# Antibody Fv design against a bacterial DUF2442 domain-containing protein

Target sequence: MDITHVEAIANHRLRVTFREHGSKIFDLRPYLGKGIFKELKNERYFRKVRIVRGGIEWPHQQDLSAETLYYRSVPLR

Starting Fv, with the heavy and light chains each numbered sequentially: VH: QVQLQESGPGLVEPSGTLSLTCAVSGGSLSKSNAWTWVRQTPGTGLEWIGEIDHLEVPLYNPSLKSRVTISVDKSKNQFSLKLSSVIAADTAAYYCARWKARYRAIDYWGQGTLVTVSS VL: DIQMTQSPSSLSASVGDRVSITCRASQNIGNYLNWYQQKPGKAPKLLINAASRLQSGVPSRVSGSGSGTDFTLTISSLQSEDFATYYCQQSYDLPLTFGQGTKVEIK

In silico complex, binder last:
Amino acid sequence: MDITHVEAIANHRLRVTFREHGSKIFDLRPYLGKGIFKELKNERYFRKVRIVRGGIEWPHQQDLSAETLYYRSVPLR
Amino acid sequence: QVQLQESGPGLVEPSGTLSLTCAVSGGSLSKSNAWTWVRQTPGTGLEWIGEIDHLEVPLYNPSLKSRVTISVDKSKNQFSLKLSSVIAADTAAYYCARWKARYRAIDYWGQGTLVTVSS
Amino acid sequence: DIQMTQSPSSLSASVGDRVSITCRASQNIGNYLNWYQQKPGKAPKLLINAASRLQSGVPSRVSGSGSGTDFTLTISSLQSEDFATYYCQQSYDLPLTFGQGTKVEIK
Repeated sequence: MDITHVEAIANHRLRVTFREHGSKIFDLRPYLGKGIFKELKNERYFRKVRIVRGGIEWPHQQDLSAETLYYRSVPLR
Repeated sequence: QVQLQESGPGLVEPSGTLSLTCAVSGGSLSKSNAWTWVRQTPGTGLEWIGEIDHLEVPLYNPSLKSRVTISVDKSKNQFSLKLSSVIAADTAAYYCARWKARYRAIDYWGQGTLVTVSS
Repeated sequence: DIQMTQSPSSLSASVGDRVSITCRASQNIGNYLNWYQQKPGKAPKLLINAASRLQSGVPSRVSGSGSGTDFTLTISSLQSEDFATYYCQQSYDLPLTFGQGTKVEIK
């Protein structure tokens, strides 16, 4: 499962593009109350997301696997 | 090696709350899996109810979302299902199970427990 | 929701027969399709993930094929332990959805 693009968009959501499966929307809001993910409430920090091998991460080691992003994302509307 | 065992009352009154617990041995919640509930009725077959991931974030089938709660107790290595406002159509065999992200599949299932909604 | 339609709903076969069960998705699901076997009174057991990848301990007479919308489970030489109900299930999108099942009975 390869991610080719990730973009922070409004309302703490991510547009995630997968090599062979197009783009999907992942909603991070259910995660914002969980441990180190609380820091992502800050919109400027949220925008610092980067693609890494096997998923995405933020500078202070919040991470999500490509499998979680694909499985829990919805198709673009 | 992973074993899952459902427990809870087998009989629930209409409008009451179905409450089940799954005891897990031989494995724990991680980034690579999720704890899952599936039910099976004689007439409608298998239906995914929902799951909870390692960050304790649940996802629910939209058909049940207003009535379902899935939670985890990491200290006991257990997770639970509550389904409120039950009706006769909620009579089913209920399975707890493990979602394995690497396979994108449910790779271990409990033996199931029948819950009957009756007066 | 992605609907999964299996055919046939049931079939009768003898030991040694070749059996094929089809599963059709209401939209393209790539290869994100699983097959489960369920015997009476037991939980389902995962046989195949990703359309064609056999799980450990599943005999080689069982195989899966297809992609997109049309998928097939084949048992090349049916054995007595293969009499069960078989379910396909898409793992492409939530909610996860299952086919209605195909019961394989002894003739």

All structures here were predicted, and every effect on binding was inferred from computed assessments of their interfaces rather than measured.

## Round 1: Heavy positions 31, 55, 59 and 104

The starting design, the first baseline, received heavy K31R, L55F, L59Y and R104I. Heavy K31 in CDR-H1 had formed a salt bridge with target D63. In CDR-H2, heavy L55 had packed against target Y31 and F37, and heavy L59 against target R72. Heavy R104 in CDR-H3 had rested on target Y70.

The combination was predicted to be deleterious, and the baseline stayed. The variant could not be placed on the target with confidence. Larger rings may have crowded CDR-H2, but no single mutation could be blamed.

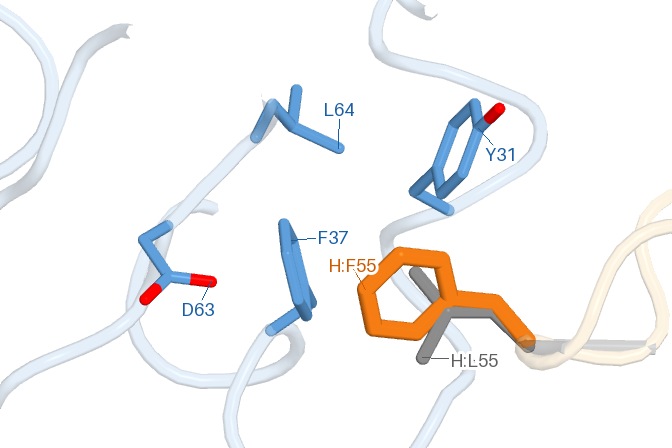
Heavy L55F near target Y31, F37, D63 and L64, with the old side chain in gray, the new one in orange and target residues in blue. In every panel, a dashed line is a polar contact in that particular model; a bond that most other predictions lack is treated as absent in the text.

## Round 2: Heavy position 56

Heavy E56P changed a CDR-H2 residue whose backbone had hydrogen-bonded to target K34.

This mutation was computed to be unfavorable and was dropped. No reliable complex emerged. Proline lacks an amide hydrogen and restricts the main chain, so it may have disrupted the geometry needed for that bond.

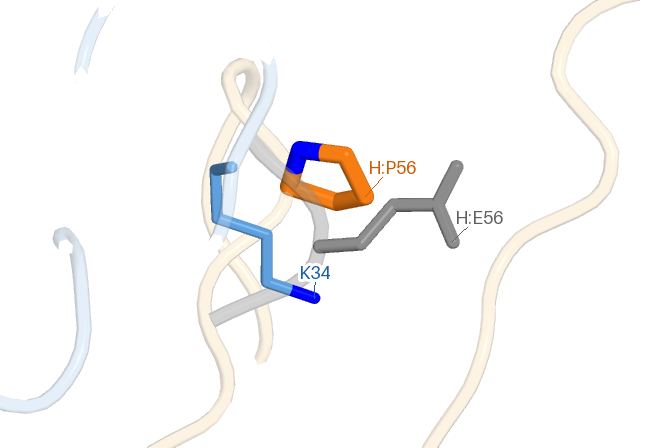
Heavy E56P beside target K34.

## Round 3: Heavy positions 53, 55 and 58, light position 32

Heavy D53S, L55P and P58Y in CDR-H2 came with light Y32R in CDR-L1. Heavy D53 had hydrogen-bonded to target Y31 and lain against target R72 in a salt bridge. Heavy L55 had covered target Y31 and F37, while heavy P58 only grazed target R72. Light Y32 had packed on target M1, H21 and Y70, with a hydrogen bond to that histidine.

Relative to the starting design, the set was predicted to be deleterious and was discarded. Its binding mode was uncertain. Serine could not have kept the salt bridge, and moving a proline may have reshaped CDR-H2, but these effects were not separated.

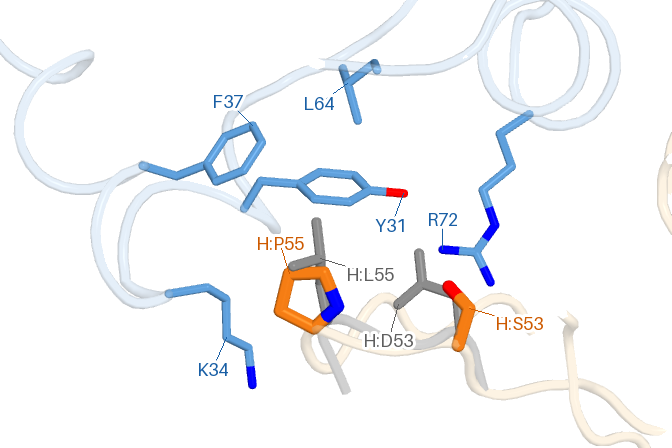
Heavy L55P and D53S near target Y31, K34, F37, L64 and R72, with the variant laid onto the earlier design's pose.

## Round 4: Heavy positions 53, 101 and 104, light position 94

This round combined heavy D53G, A101G and R104N with light L94Y. Heavy D53 had engaged target Y31 and R72. In CDR-H3, heavy A101 had touched target E67 and heavy R104 had touched target Y70. Light L94 in CDR-L3 had packed against target Y71.

The result was computed to be unfavorable, leaving the baseline unchanged. Again there was no trustworthy pose. The glycines removed contacting side chains and may also have loosened their loops.

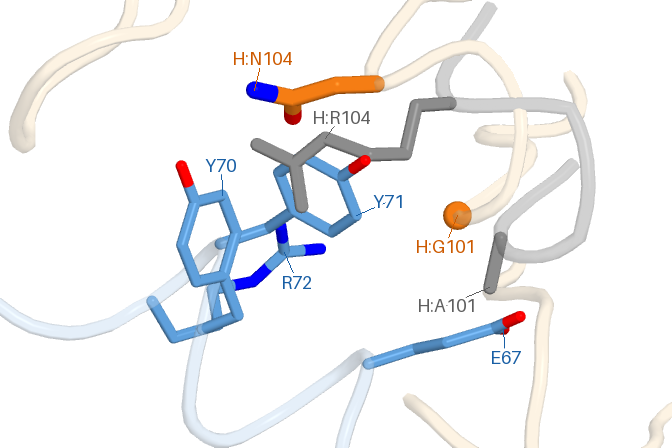
Heavy R104N and A101G near target E67, Y70, Y71 and R72.

## Round 5: Heavy positions 53 and 104, light positions 93 and 94

Heavy D53N and R104K were paired with light D93Y and L94G. Heavy D53 had bonded to target Y31 and R72, heavy R104 had leaned on target Y70, and light L94 on target Y71. Light D93 had only brushed target K24, S73 and P75.

These mutations were predicted to be deleterious together and were not kept. The complex was too uncertain to inspect. Asparagine preserves the shape of aspartate without its charge, so a lost salt bridge to target R72 was one possible cause, as was the removal of the light-chain leucine.

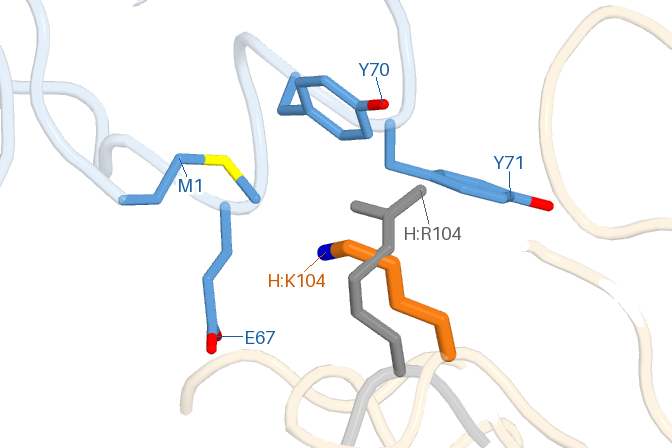
Heavy R104K near target M1, E67, Y70 and Y71.

## Round 6: Heavy positions 32, 33 and 106, light position 92

The mutations were heavy S32K and N33Y in CDR-H1, heavy I106F in CDR-H3, and light Y92R in CDR-L3. None of the original heavy residues had made a consistent target contact, and light Y92 had only skimmed target K24 and Y70.

The set was computed to be favorable, and all of it entered the new baseline. None of the new side chains engaged the target steadily, and light Y32 lost its packing on target M1. The contacts did not explain the gain, which may have come indirectly through loop shape.

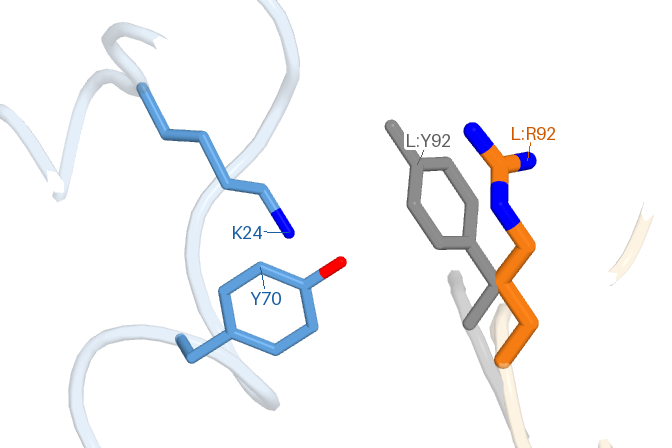
Light Y92R near target K24 and Y70.

## Round 7: Heavy position 99

Heavy W99L replaced a CDR-H3 tryptophan that had packed against target Y71.

The mutation was predicted to be beneficial and became part of the baseline. The leucine made no steady target contact, but its surroundings rearranged. Heavy R104 moved its packing from target Y70 to Y71, the backbone of light S91 hydrogen-bonded to target Y71, and light Y32 regained target M1. Heavy E51 lost its hydrogen bond and packing with target Y71. Removing the bulky indole probably let that tyrosine settle differently between the heavy and light chains.

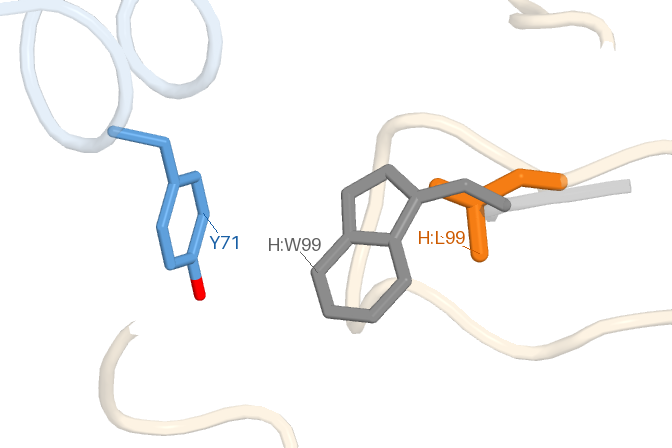
Heavy W99L beside target Y71.

## Round 8: Heavy positions 99 and 102, light position 95

Heavy L99I and R102L in CDR-H3 were made alongside light P95L in CDR-L3. In the baseline, heavy R102 had formed a salt bridge with target E67. Heavy L99 and light P95 had no lasting target contacts.

The combination was computed to be strongly favorable and was carried forward whole. The pose shifted, and heavy L102 packed against target M1, H21 and Y70, while heavy I99 and light L95 remained without steady contacts. CDR-H1 gained packing from heavy K31 to target S65 and heavy K32 to target E67, plus a backbone hydrogen bond from heavy Y33 to target Y71. Light Y32 left target M1, and the hydrogen bonds from light S91 to target Y71 and light R92 to target H21 disappeared.

Covering a methionine and aromatic rings with leucine plausibly offered more than the salt bridge had, although this round alone could not apportion the credit.

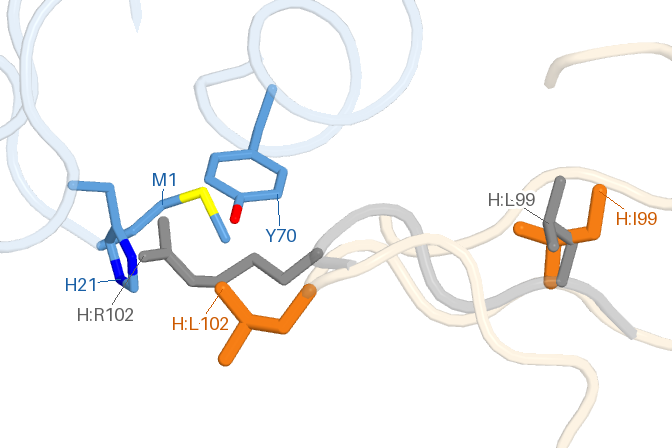
Heavy R102L and L99I near target M1, H21 and Y70, with the old binder laid onto the new pose.

## Round 9: Heavy positions 33 and 102, light positions 32 and 92

Heavy Y33F and L102A were combined with light Y32W and R92F. Heavy Y33 had bonded through its backbone to target Y71, and heavy L102 had covered target M1, H21 and Y70. Light Y32 had packed on target P75. Light R92 had lain against target P75 and R77, hydrogen-bonding to the proline's backbone.

Against the round 8 baseline, this was predicted to be strongly deleterious and was rejected. Light W32 touched target Y70, but the other new residues held no steady contacts. Packing also vanished between heavy K31 and target S65, heavy K32 and target E67, and heavy D53 and target Y71. Alanine was probably too short to replace the leucine, and phenylalanine could not reproduce the arginine's hydrogen bond.

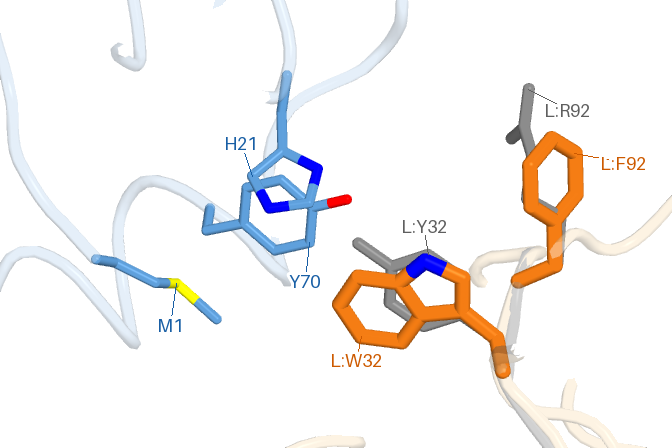
Light R92F and Y32W with target M1, H21 and Y70, the old binder laid onto the new pose.

## Round 10: Heavy position 103

Heavy Y103D altered a CDR-H3 tyrosine that had only marginal contact with target H21 and Y70.

A strongly unfavorable effect was computed, so the tyrosine stayed. The aspartate had no steady target contact, while heavy H54 gained a hydrogen bond to target T68. These small changes did not account for so large a loss. The ring may have supported the loop that presents heavy L102, or a charge may have been poorly tolerated beside that patch.

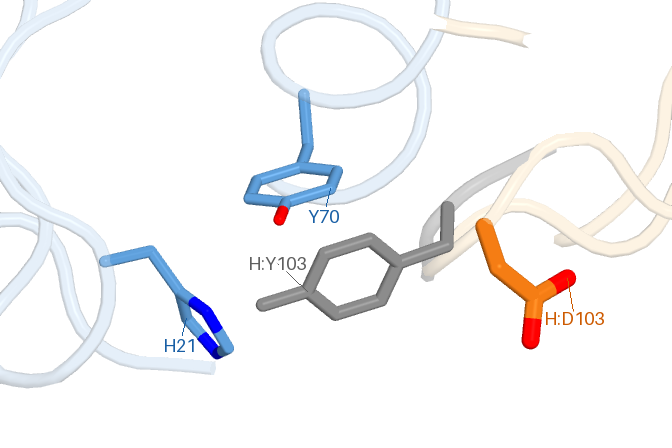
Heavy Y103D near target H21 and Y70.

## Round 11: Heavy position 55

Heavy L55D put an acid in place of the CDR-H2 leucine that had packed on target Y31 and F37.

It was predicted to be deleterious and was not adopted. The aspartate still touched target Y31 but no longer packed on target F37. A short, charged side chain was probably a poor cover for this aromatic surface.

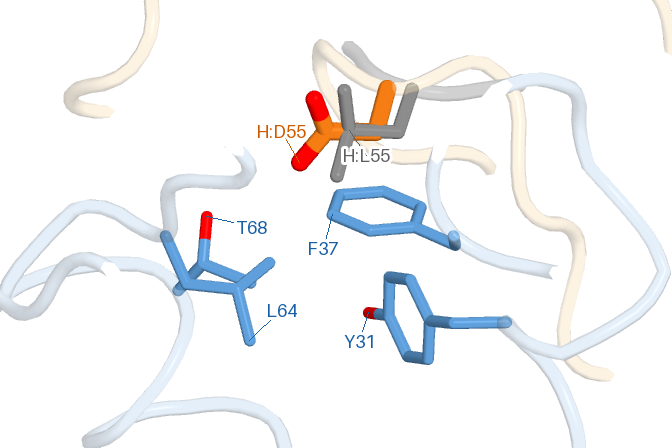
Heavy L55D near target Y31, F37, L64 and T68.

## Round 12: Heavy positions 33, 102 and 104

This variant carried heavy Y33W, L102P and R104I. The backbone of heavy Y33 had hydrogen-bonded to target Y71, and heavy L102 had sat on target M1, H21 and Y70. Heavy R104 had both packed against target Y71 and hydrogen-bonded to its backbone.

Together they were computed to be strongly unfavorable, and the baseline held. No dependable pose was found. Proline may have distorted CDR-H3, and isoleucine lacked the arginine's hydrogen-bonding group, but the individual costs were unknown.

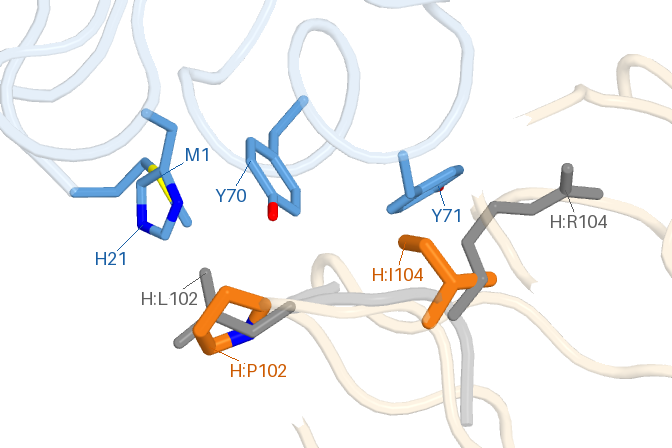
Heavy L102P and R104I near target M1, H21, Y70 and Y71.

## Round 13: Heavy positions 31, 59 and 101

Heavy K31L, L59W and A101D touched each heavy CDR. The original residues had packed against target S65, R72 and E67, respectively.

The prediction was strongly deleterious, and the mutations were set aside. In a shifted pose, heavy L31 had no steady contact, heavy W59 still lay on target R72, and heavy D101 only grazed target Y71. Heavy L102 picked up target E67 as heavy K32 lost it, and both heavy Y33 and A34 lost their contacts with target Y71. Repulsion between the new aspartate and target E67 may have helped displace the binder, though this was not tested alone.

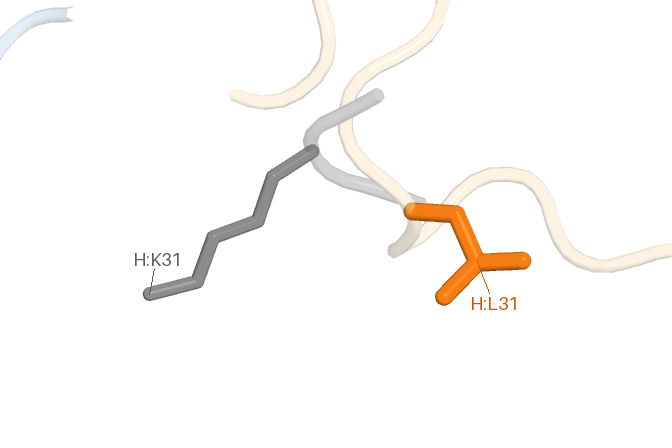
Heavy K31L, with the old binder laid onto the new pose and no target residue close enough to be drawn.

## Round 14: Light position 32

Light Y32T shortened the CDR-L1 residue that had packed on target P75.

The change was computed to be unfavorable, and tyrosine was retained. Threonine made no steady target contact, and light R92 lost its hydrogen bond to the backbone of target P75. Aromatic rings pack well against proline, and this one may also have held the target's tail within reach of the arginine.

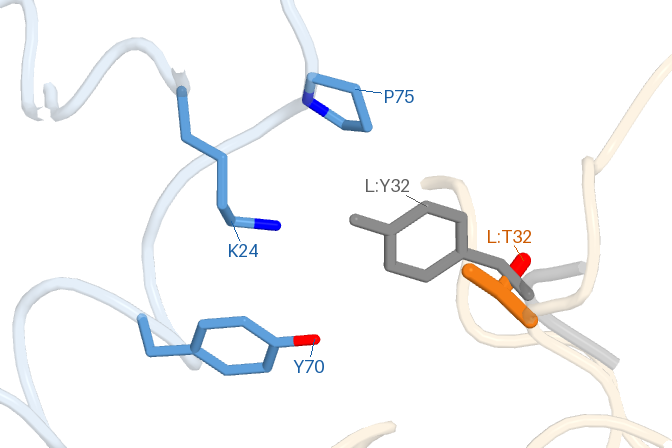
Light Y32T near target K24, Y70 and P75.

## Round 15: Heavy positions 55, 57 and 102

Heavy L55I, V57L and L102F exchanged one nonpolar residue for another at each site. Heavy L55 had packed on target Y31 and F37, and heavy L102 on target M1, H21 and Y70. Heavy V57 had touched target P30, Y31 and K34, with a backbone hydrogen bond to target R72.

These swaps were predicted to be strongly deleterious and were left out. All those contacts persisted, heavy I55 added target L64, and heavy H54 packed against and hydrogen-bonded to target T68. The contacts therefore did not explain the loss. Altered branching or extra bulk may have worsened the fit at one or more sites.

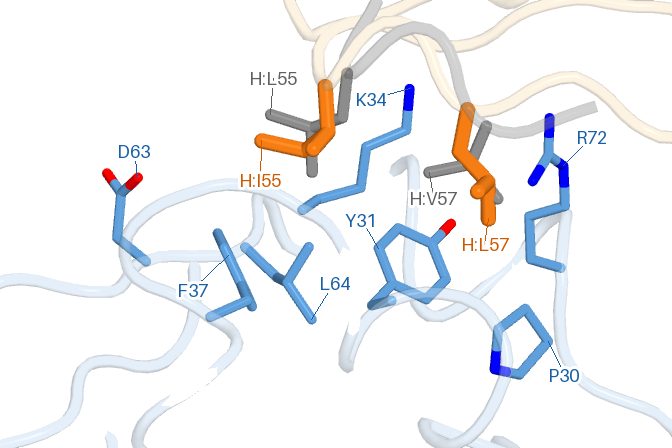
Heavy V57L and L55I near target P30, Y31, K34, F37, D63, L64 and R72.

## Round 16: Heavy position 102

Heavy L102R restored the starting arginine where leucine had packed against target M1, H21 and Y70.

The reversion was computed to be strongly unfavorable, so leucine remained. The arginine neither covered that patch nor recovered its earlier salt bridge with target E67. Because it was made alone, this mutation showed that the baseline's predicted binding depended heavily on heavy L102, probably through nonpolar packing.

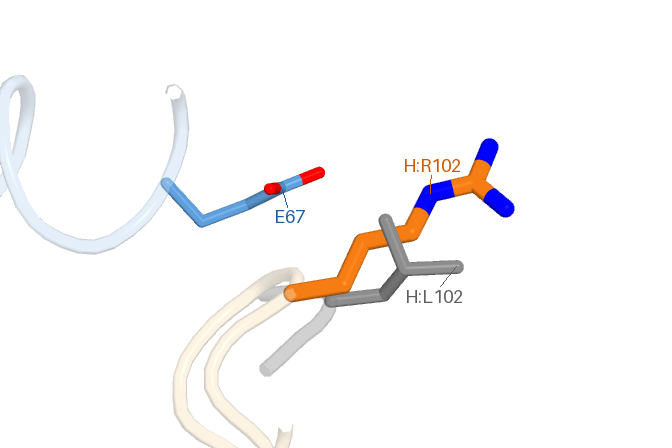
Heavy L102R with target E67, the old binder laid onto the new pose.

## The final design

The round 8 design was the best overall, carrying heavy S32K, N33Y, W99I, R102L and I106F with light Y92R and P95L. Its predicted binding was far better than that of the start, and its modelled interface was moderately confident.

Final sequence: VH: QVQLQESGPGLVEPSGTLSLTCAVSGGSLSKKYAWTWVRQTPGTGLEWIGEIDHLEVPLYNPSLKSRVTISVDKSKNQFSLKLSSVIAADTAAYYCARIKALYRAFDYWGQGTLVTVSS VL: DIQMTQSPSSLSASVGDRVSITCRASQNIGNYLNWYQQKPGKAPKLLINAASRLQSGVPSRVSGSGSGTDFTLTISSLQSEDFATYYCQQSRDLLLTFGQGTKVEIK

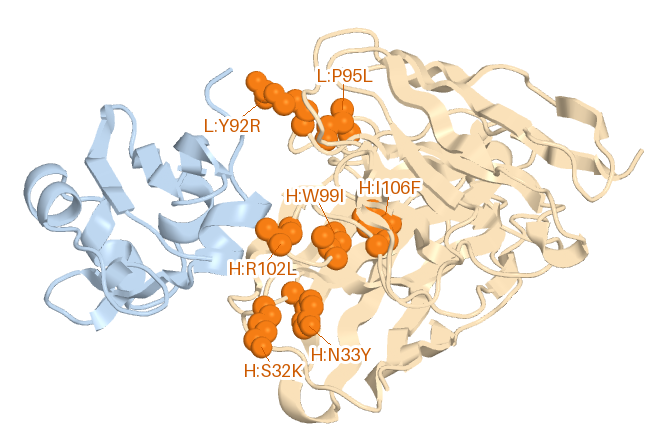
The whole final complex, with the target in pale blue, the binder in pale orange and the side chains that differ from the start as orange spheres.

## What the predictions favor on this target

The predictions favored nonpolar cover on the patch formed by target M1, H21 and Y70 and on the helical pair of target Y31 and F37. Leucines at heavy 102 and 55 supplied it, and a charged replacement at either was unfavorable. Light Y32 was preferred over threonine against target P75, where light R92 also bonded. Heavy Y103 mattered greatly despite its slight contact.

Target Y71 and R72 lay at the center of the modelled interface. Heavy Y33, A34, D53 and R104 surrounded the tyrosine, and an aliphatic residue at heavy 99 was favored over tryptophan. Heavy E51 and D53 formed salt bridges with the arginine, while heavy L59 and light L94 packed against it. Heavy E56 and V57 added backbone hydrogen bonds to target K34 and R72.

The predictions argued against proline at heavy 56 and aspartate at heavy 103. More tentatively, since these were tested only in combinations, they favored keeping the acid at heavy 53, arginine at heavy 104 and a small uncharged residue at heavy 101 beside target E67. They also advised caution with bulkier or differently branched residues at heavy 55, 57 and 102, even when the same contacts survived.